Interviewer: What surface does this minibinder cover?

Designer: A patch of helices and adjoining loops on an HTH marR-type domain-containing protein from Pseudomonadota. Every structure and outcome here is computed, not measured.

Interviewer: The target sequence is: MFEHCLYFNTTALARAVEREWTAAYAPFGLTPPQGFVLRVVLRQPGVLNRELADTLGIARPTATRLVDGLIAKGLIERRPSAEDGREWNLFPTDAAQALAAPLQAASAKVARKLREHIGAEAFDETVKAIREVRTTLSD

The starting binder is: PDREDARIVAEAQFDAFLREFRRQQPDGSEGDLRAHLADRLRAIHGDDQFEVYRPIFEELIARL

Folding the sequences together gives this model.
């Protein structure tokens, strides 16, 4: 019925993809948004909340809520920024560091499953096209 | 989730939590270790999911 509608197709796709990552991240006790926040902090120890929000394309209050949840789980800690006394640098804990490789592997496993199911070329072209459109709409 | 996937994650978590425990409580008992692991599992999974993962951790404790 809405086969040509960008909004319908992207939101329907997002729900389907989120189910895949929800299942993959459940053993970690993480929602997909929490898992992606943690992956950013693992790659960029010391990242600021505003930088995290920009990287993930989310509102700053949303990033704060996700970070608070990860702090409560003992996976992130805040340290005062020496450069700006009102901002916090975000660091992974030792527990989070132990999860870096399994977390990456869990995502890679989902990506392989989807790539096999959809077809490698179609999968790669789809991700590229979505990324390009997303970037254009953000400008 | 796959039982094998859950075990891999639990093993990584266990190793990290054991290092935390030994740093924080160098004279701690096995009972103190169990309490530490329970607290960490509850923080991560919540009270209702904590029991799903506890048996794996008991197996890992037994192998120490």
């Amino acid at each position: 019925m809405f086969e040509h509608c960008l909004y319908f197709n992207t939101t329907a796709l997002a729900r389907a993809v989120e189910r895949e990552w929800t299942a993959a991240y459940a053993p970690f006790g993480l929602t997909p948004p929490q898992g992606f926040v943690l992956r950013v902090v693992l790659r960029q120890p010391g990242v600021l909340n505003r930088e995290l929000a920009d990287t993930l394309g989310i509102a700053r209050p949303t990033a704060t809520r996700l970070v608070d949840g990860l702090i409560a789980k003992g996976l992130i800690e805040r340290r005062p920024s020496a450069e700006d006394g009102r901002e916090w640098n975000l660091f992974p804990t030792d527990a989070a560091q132990a999860l870096a490789a399994p977390l990456q592997a869990a995502s890679a496993k989902v990506a392989r499953k989807l790539r096999e199911h959809i077809g490698a070329e179609a999968f790669d072209e789809t991700v590229k096209a979505i990324r390009e459109v997303r970037t254009t709409l953000s400008d | 989730p796959d039982r094998e996937d859950a075990r891999i994650v639990a093993e990584a978590q266990f190793d990290a939590f054991l290092r935390e425990f030994r740093r924080q409580q160098p004279d701690g008992s096995e009972g103190d270790l169990r309490a530490h692991l329970a607290d960490r599992l509850r923080a991560i999974h919540g009270d209702d999911q904590f029991e799903v993962y506890r048996p794996i951790f008991e197996e890992l404790i037994a192998r120490l």

How do they meet?

Designer: Binder Pro1, Val9, His45 and Tyr53 gather around target Pro27. On helix 1, Ala16 and Phe17 touch target Ala95, while Asp5 and Arg23 form salt bridges with target Lys109 and Asp94. On helix 2, Arg40 hydrogen-bonds to the target backbone at Lys73 and Gly74.

Interviewer: Would Pro1→Phe/Ala43→Tyr help or hurt the interaction?

Designer: Hurt badly, by prediction. Pro1 rests on target Pro27, and Ala43 grazes target Ala72 and Lys73. With both aromatic, the binder cannot be placed reliably, so the cause is unclear.

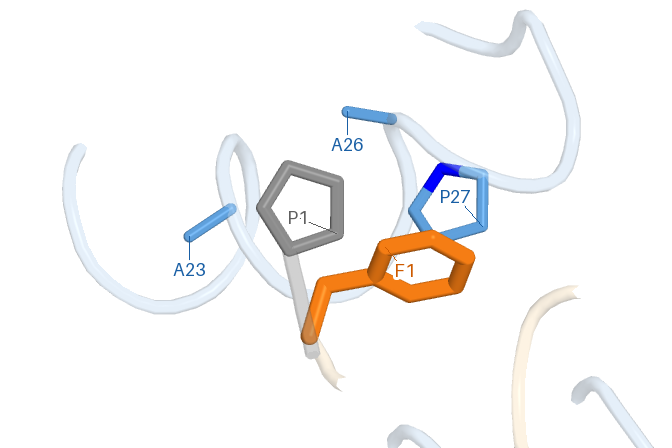
Pro1→Phe near target Ala26 and Pro27, with the old side chain gray, the new orange and target residues blue. The close-ups each come from a single predicted structure, whose polar contacts are dashed; the description keeps to bonds found in a majority of the models.

Interviewer: Does Val9→Gly/Tyr53→Arg retain less affinity than the starting design?

Designer: Yes, far less predicted affinity, with no dependable pose. Glycine removes the side chain covering target Pro27 and Phe28, while helix 3 loses its ring against that proline. Lost nonpolar packing is a plausible cause.

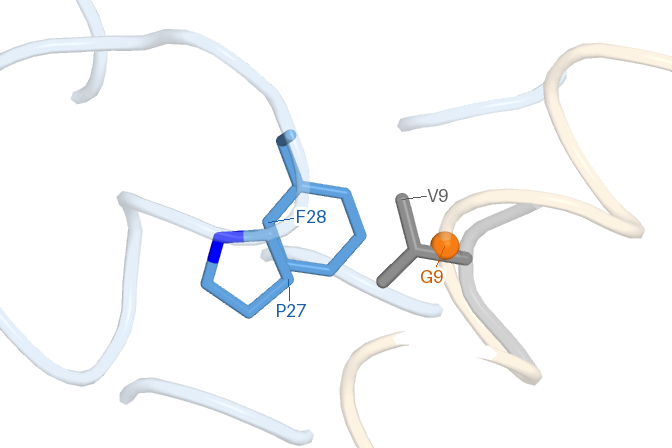
Val9→Gly beside target Pro27 and Phe28.

Interviewer: Is Asp39→Ala/His45→Val better, worse or the same for binding?

Designer: Worse, as modelled. Position 39 has no steady contact either way. His45 hydrogen-bonds to target Pro27's backbone and packs against Phe28 and Gly29; valine only brushes them. Binder Gln13 and Ile44 gain contacts, but Arg40 loses both hydrogen bonds and Phe17 its packing.

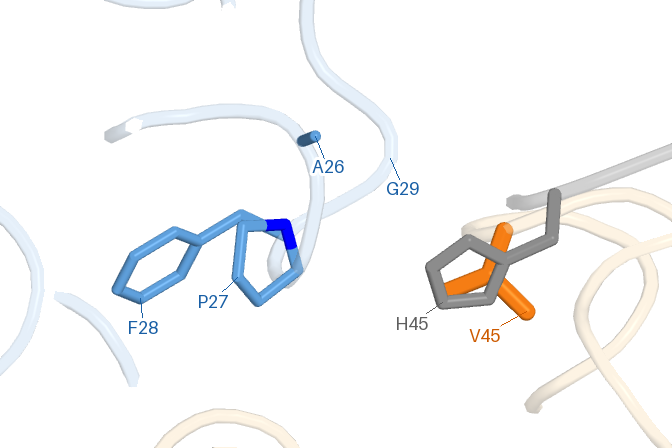
His45→Val near target Pro27, Phe28 and Gly29.

Interviewer: Tell me plainly whether Ala16→Leu/Ile44→Leu helps or harms binding.

Designer: It greatly harms predicted binding, leaving no convincing placement. Ala16 sits against target Ala95, and Ile44 skims target Phe28, Gly29 and Lys73. Added bulk or altered branching may fit poorly.

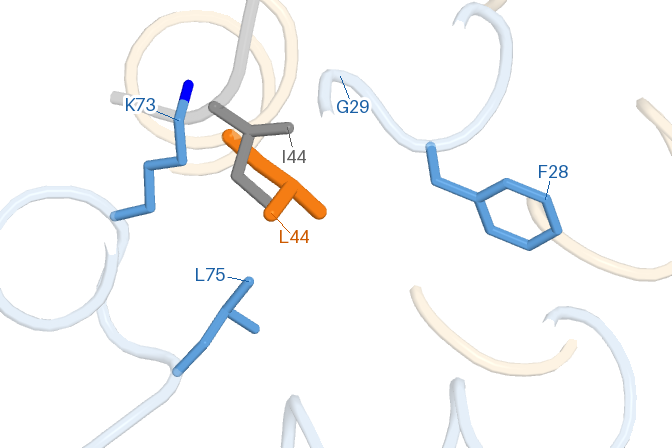
Ile44→Leu near target Phe28, Lys73 and Leu75.

Interviewer: Would Ala43→Pro/His45→Ile be a step backward?

Designer: Yes, predicted binding worsens sharply, and the pose is uncertain. Isoleucine cannot reproduce histidine's side-chain hydrogen bond to target Pro27, and proline may strain helix 2 near target Lys73, but neither effect is isolated.

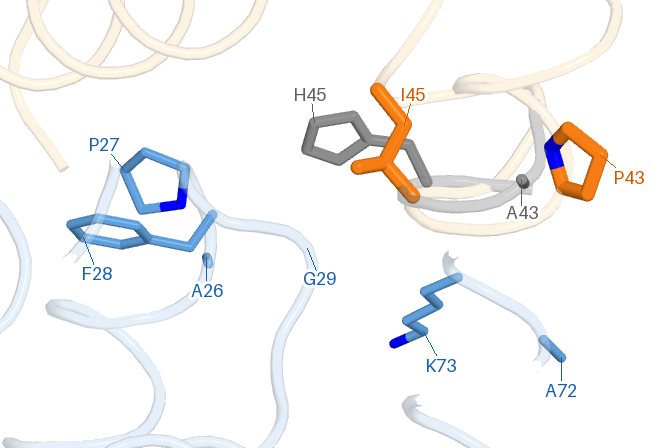
Ala43→Pro/His45→Ile laid onto the earlier pose, near target Pro27, Phe28 and Lys73.

Interviewer: Does Gln13→Leu/Asp27→Gly make the binder stickier?

Designer: Yes, it is predicted to be stickier. Gln13 on helix 1 hardly reaches the target, whereas leucine packs against target Ala95 and Leu99, although binder Phe17 loses its packing. Matching nonpolar surfaces probably helps, but binder Gly27, in a loop without steady target contact, could contribute. This becomes the current lead.

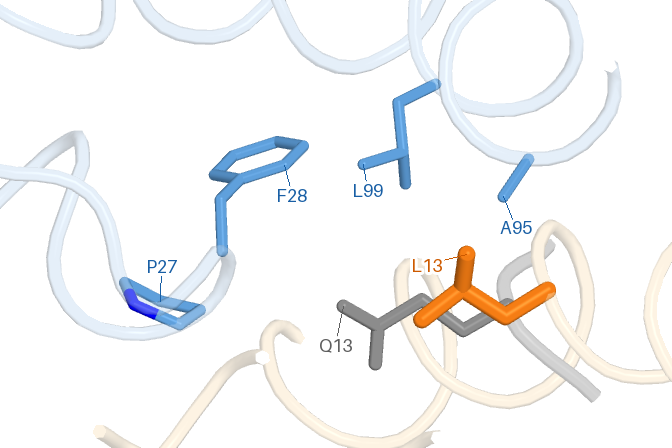
Gln13→Leu near target Phe28, Ala95 and Leu99.

Interviewer: Would Asp5→Ser/Leu13→Phe/Ile44→Phe help or hurt?

Designer: Hurt severely, in the prediction. In the current lead, Asp5 touches target Pro27, Leu13 meets target Ala95 and Leu99, and Ile44 leans on target Lys73. No reliable pose remains, perhaps because the rings crowd those sites.

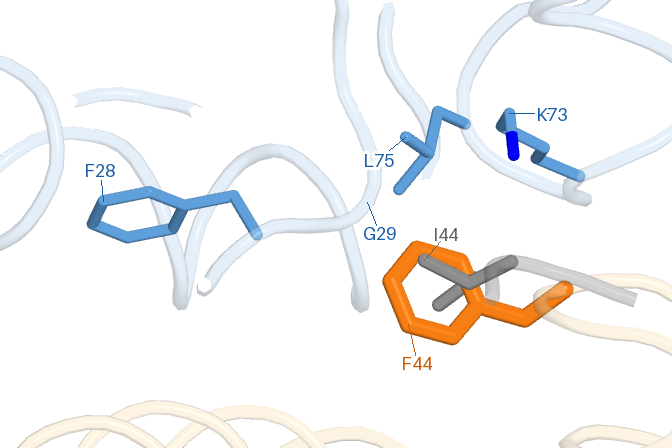
Ile44→Phe near target Phe28, Lys73 and Leu75.

Interviewer: Does Pro1→Tyr/Ala43→Trp retain less affinity than the current lead?

Designer: No, expected affinity is about the same. Tyrosine extends the packing from target Pro27 to Ala26, and tryptophan from target Lys73 to Gly74. Binder His45 adds a hydrogen bond to target Gly29's backbone. The extra contact brings no clear benefit, and neither substitution is kept.

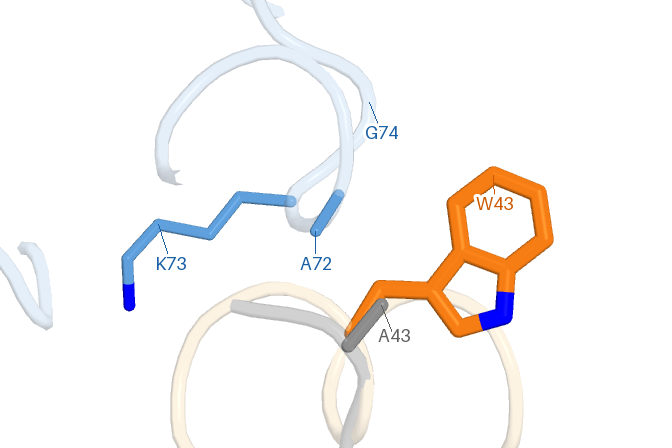
Ala43→Trp beside target Ala72, Lys73 and Gly74.

Interviewer: Is Asp5→Glu/Ala12→Phe/Arg23→Ile better, worse or the same?

Designer: Far worse, as computed, with no trustworthy placement. Ala12 lightly touches target Ala98, Leu99 and Pro102, where a ring may lack room. Changing Asp5 against target Pro27, or removing positive charge near target Asp94, could also matter.

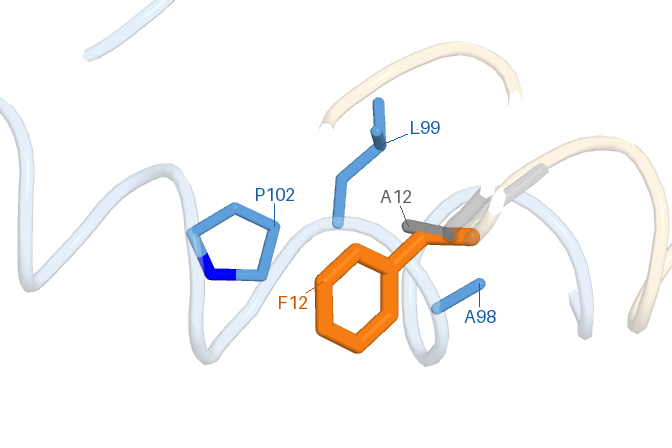
Ala12→Phe facing target Ala98, Leu99 and Pro102.

Interviewer: Plainly, does Phe17→Ile/Ala43→Asp help or harm?

Designer: It harms modelled binding greatly. Position 17 loses its faint touch on target Ala95, and binder His45 stops packing against target Pro27. Aspartate meets target Lys73 as alanine does, without a salt bridge. These small shifts hardly explain the drop.

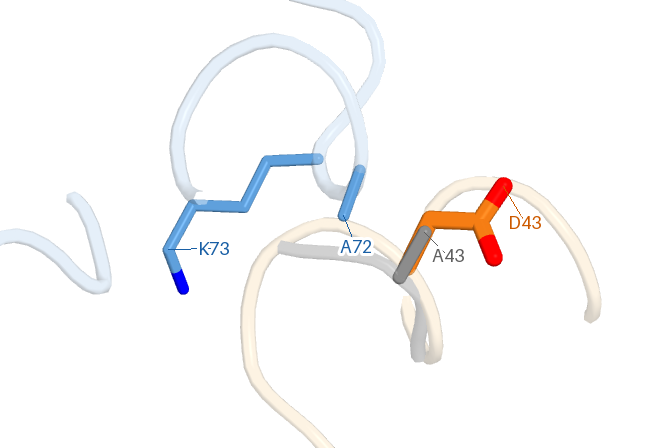
Ala43→Asp beside target Ala72 and Lys73.

Interviewer: Would Pro1→Met/Ala12→Trp/Phe17→Ile be a step backward?

Designer: Yes, a large predicted one, leaving the pose unresolved. Another ring replaces the alanine facing target Leu99 and Pro102, again suggesting crowding, though the residues beside target Pro27 and Ala95 change too.

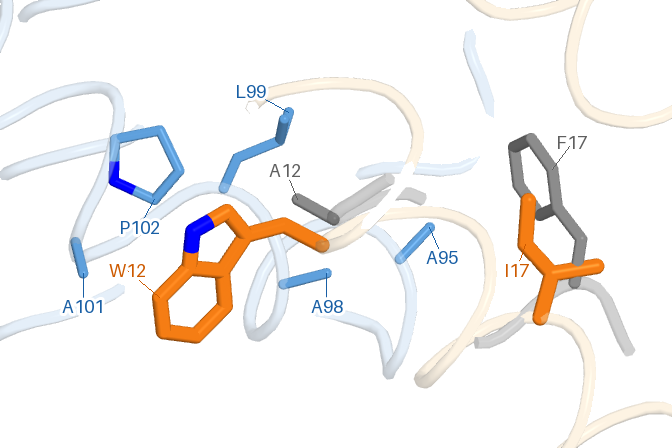
Ala12→Trp/Phe17→Ile near target Ala95, Leu99 and Pro102.

Interviewer: Does Arg40→Val/Tyr53→Leu make it stickier?

Designer: No, much less sticky by prediction, with no credible docking. In the current lead, Arg40 only grazes target Lys73, Gly74 and Ala95, while Tyr53 hydrogen-bonds to target Pro27's backbone. Leucine lacks the hydroxyl for that bond, which may contribute.

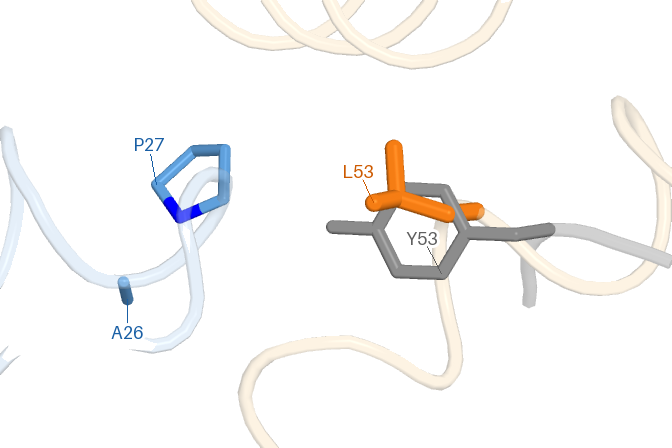
Tyr53→Leu laid onto the earlier pose, beside target Ala26 and Pro27.

Interviewer: Would His45→Val/Ile61→Val help or hurt?

Designer: Help, the predictions say, and both enter the current lead. Val45 gives up histidine's hydrogen bond and packing, merely brushing target Pro27 and Gly29, while binder Ile44 gains target Leu75. Position 61 on helix 3 has no steady contact either way. Val45 also appears in an earlier losing trial, so its companions seem to matter; contacts alone don't explain the reversal.

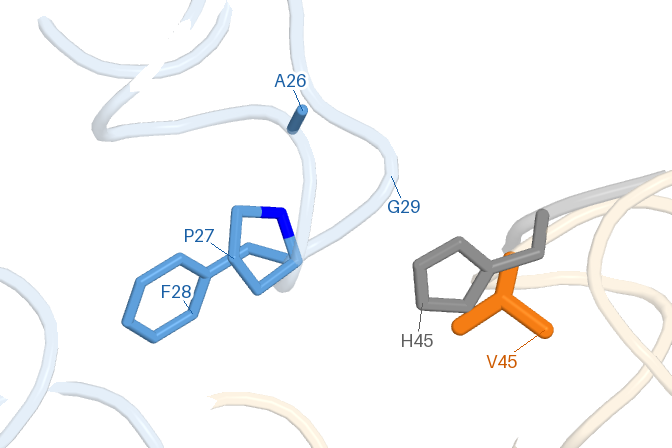
His45→Val beside target Pro27, Phe28 and Gly29.

Interviewer: On this background, does Arg40→Val/Tyr53→Leu retain less affinity?

Designer: Yes, again far less, as computed. Val40 makes no steady contact, and Leu53 loses the hydrogen bond to target Pro27. Binder Asp5 and Ile44 stop packing against target Pro27 and Lys73, respectively. Binder Asp2 and Asp5 gain salt bridges to target Lys109, but binder Glu20 nears target Asp94, where like charges may repel.

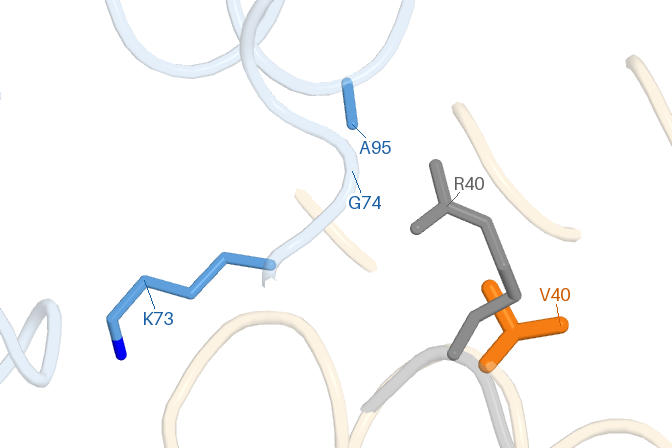
Arg40→Val near target Lys73, Gly74 and Ala95.

Interviewer: Is Val9→Ile/Tyr53→Arg better, worse or the same?

Designer: Worse for predicted binding. Isoleucine still covers target Pro27 and Phe28, and arginine keeps the backbone hydrogen bond. The contacts offer no explanation, though exact shape may matter.

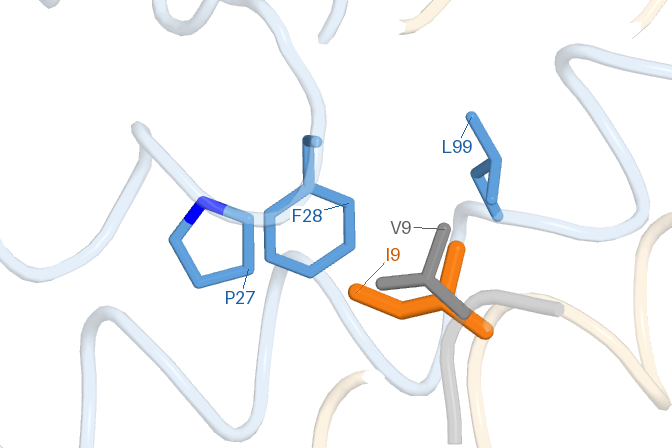
Val9→Ile near target Pro27, Phe28 and Leu99.

Interviewer: Tell me whether Ala16→Val/Arg42→Lys/Ala43→Pro helps or harms.

Designer: It helps modelled binding, and all three join the current lead. Ala16 only skims target Asp94, Ala95 and Ala98, whereas valine packs against that aspartate, perhaps filling a small gap. Position 42 remains without steady contact. Pro43 eases off target Lys73, and binder Ile44 loses its packing with target Leu75. Proline is evidently tolerated here, but no substitution earns sole credit.

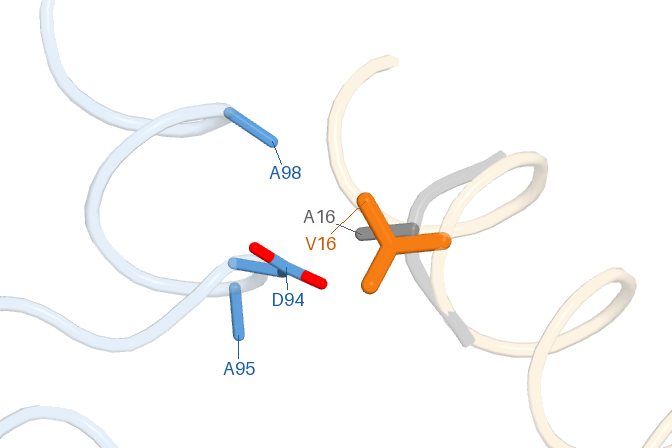
Ala16→Val beside target Asp94, Ala95 and Ala98.

Interviewer: Would Val9→Leu/Pro43→Gln be a step backward?

Designer: Yes, expected binding falls steeply. Leu9 keeps target Phe28 but trades Pro27 for Leu99 and Pro102. Gln43 hydrogen-bonds to target Ala72's backbone and packs against Lys73. Binder Val16, Ile44 and Val45 gain packing, but binder Asp5, Ile8 and Leu13 lose some, suggesting helix 1 sits less favorably.

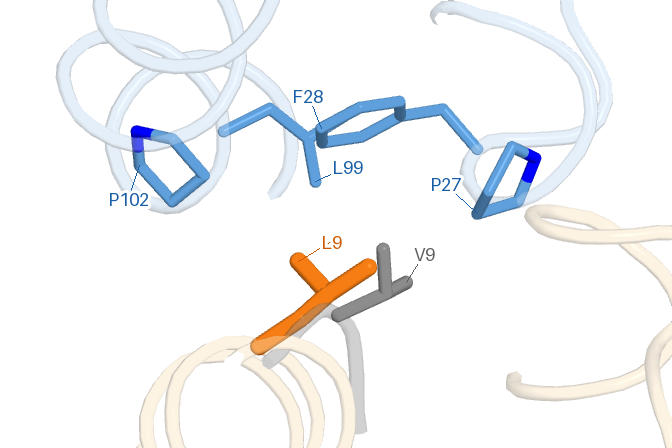
Val9→Leu near target Pro27, Phe28, Leu99 and Pro102.

Interviewer: Which design is best overall?

Designer: The one carrying Gln13→Leu/Ala16→Val/Asp27→Gly/Arg42→Lys/Ala43→Pro/His45→Val/Ile61→Val. It is predicted to bind far better than the start, with a confidently modelled interface.

Its sequence is: PDREDARIVAEALFDVFLREFRRQQPGGSEGDLRAHLADRLKPIVGDDQFEVYRPIFEELVARL

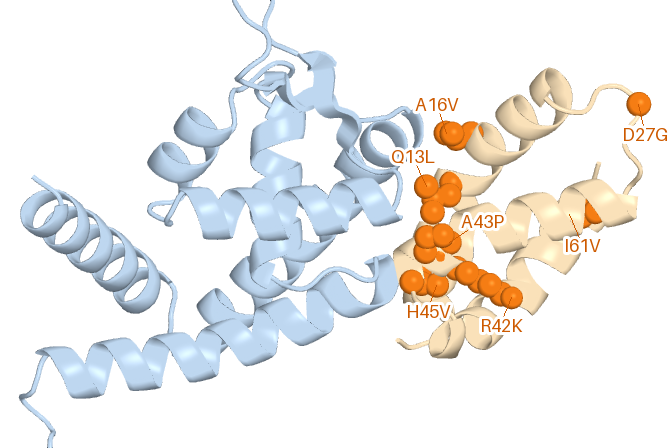
The final complex, with the target pale blue, the binder pale orange and side chains differing from the start as orange spheres.

Interviewer: What does this target want from a binder?

Designer: The predictions favor moderately sized aliphatic side chains along helix 1: Val9 on target Pro27 and Phe28, Leu13 on target Ala95 and Leu99, Ile8 on target Pro102, and Val16 on target Asp94. Binder Pro1 and Asp5 also cover target Pro27. Hydrogen bonds complete the interface, from Tyr53 to that proline's backbone and from Ile44's backbone to target Lys73, against which it also packs.

They disfavor variants with rings at binder positions 12, 13 or 44, or replacements for Val9 or Tyr53, although each was tried alongside other substitutions. Preserving the fit around target Pro27 appears more valuable than simply adding contacts.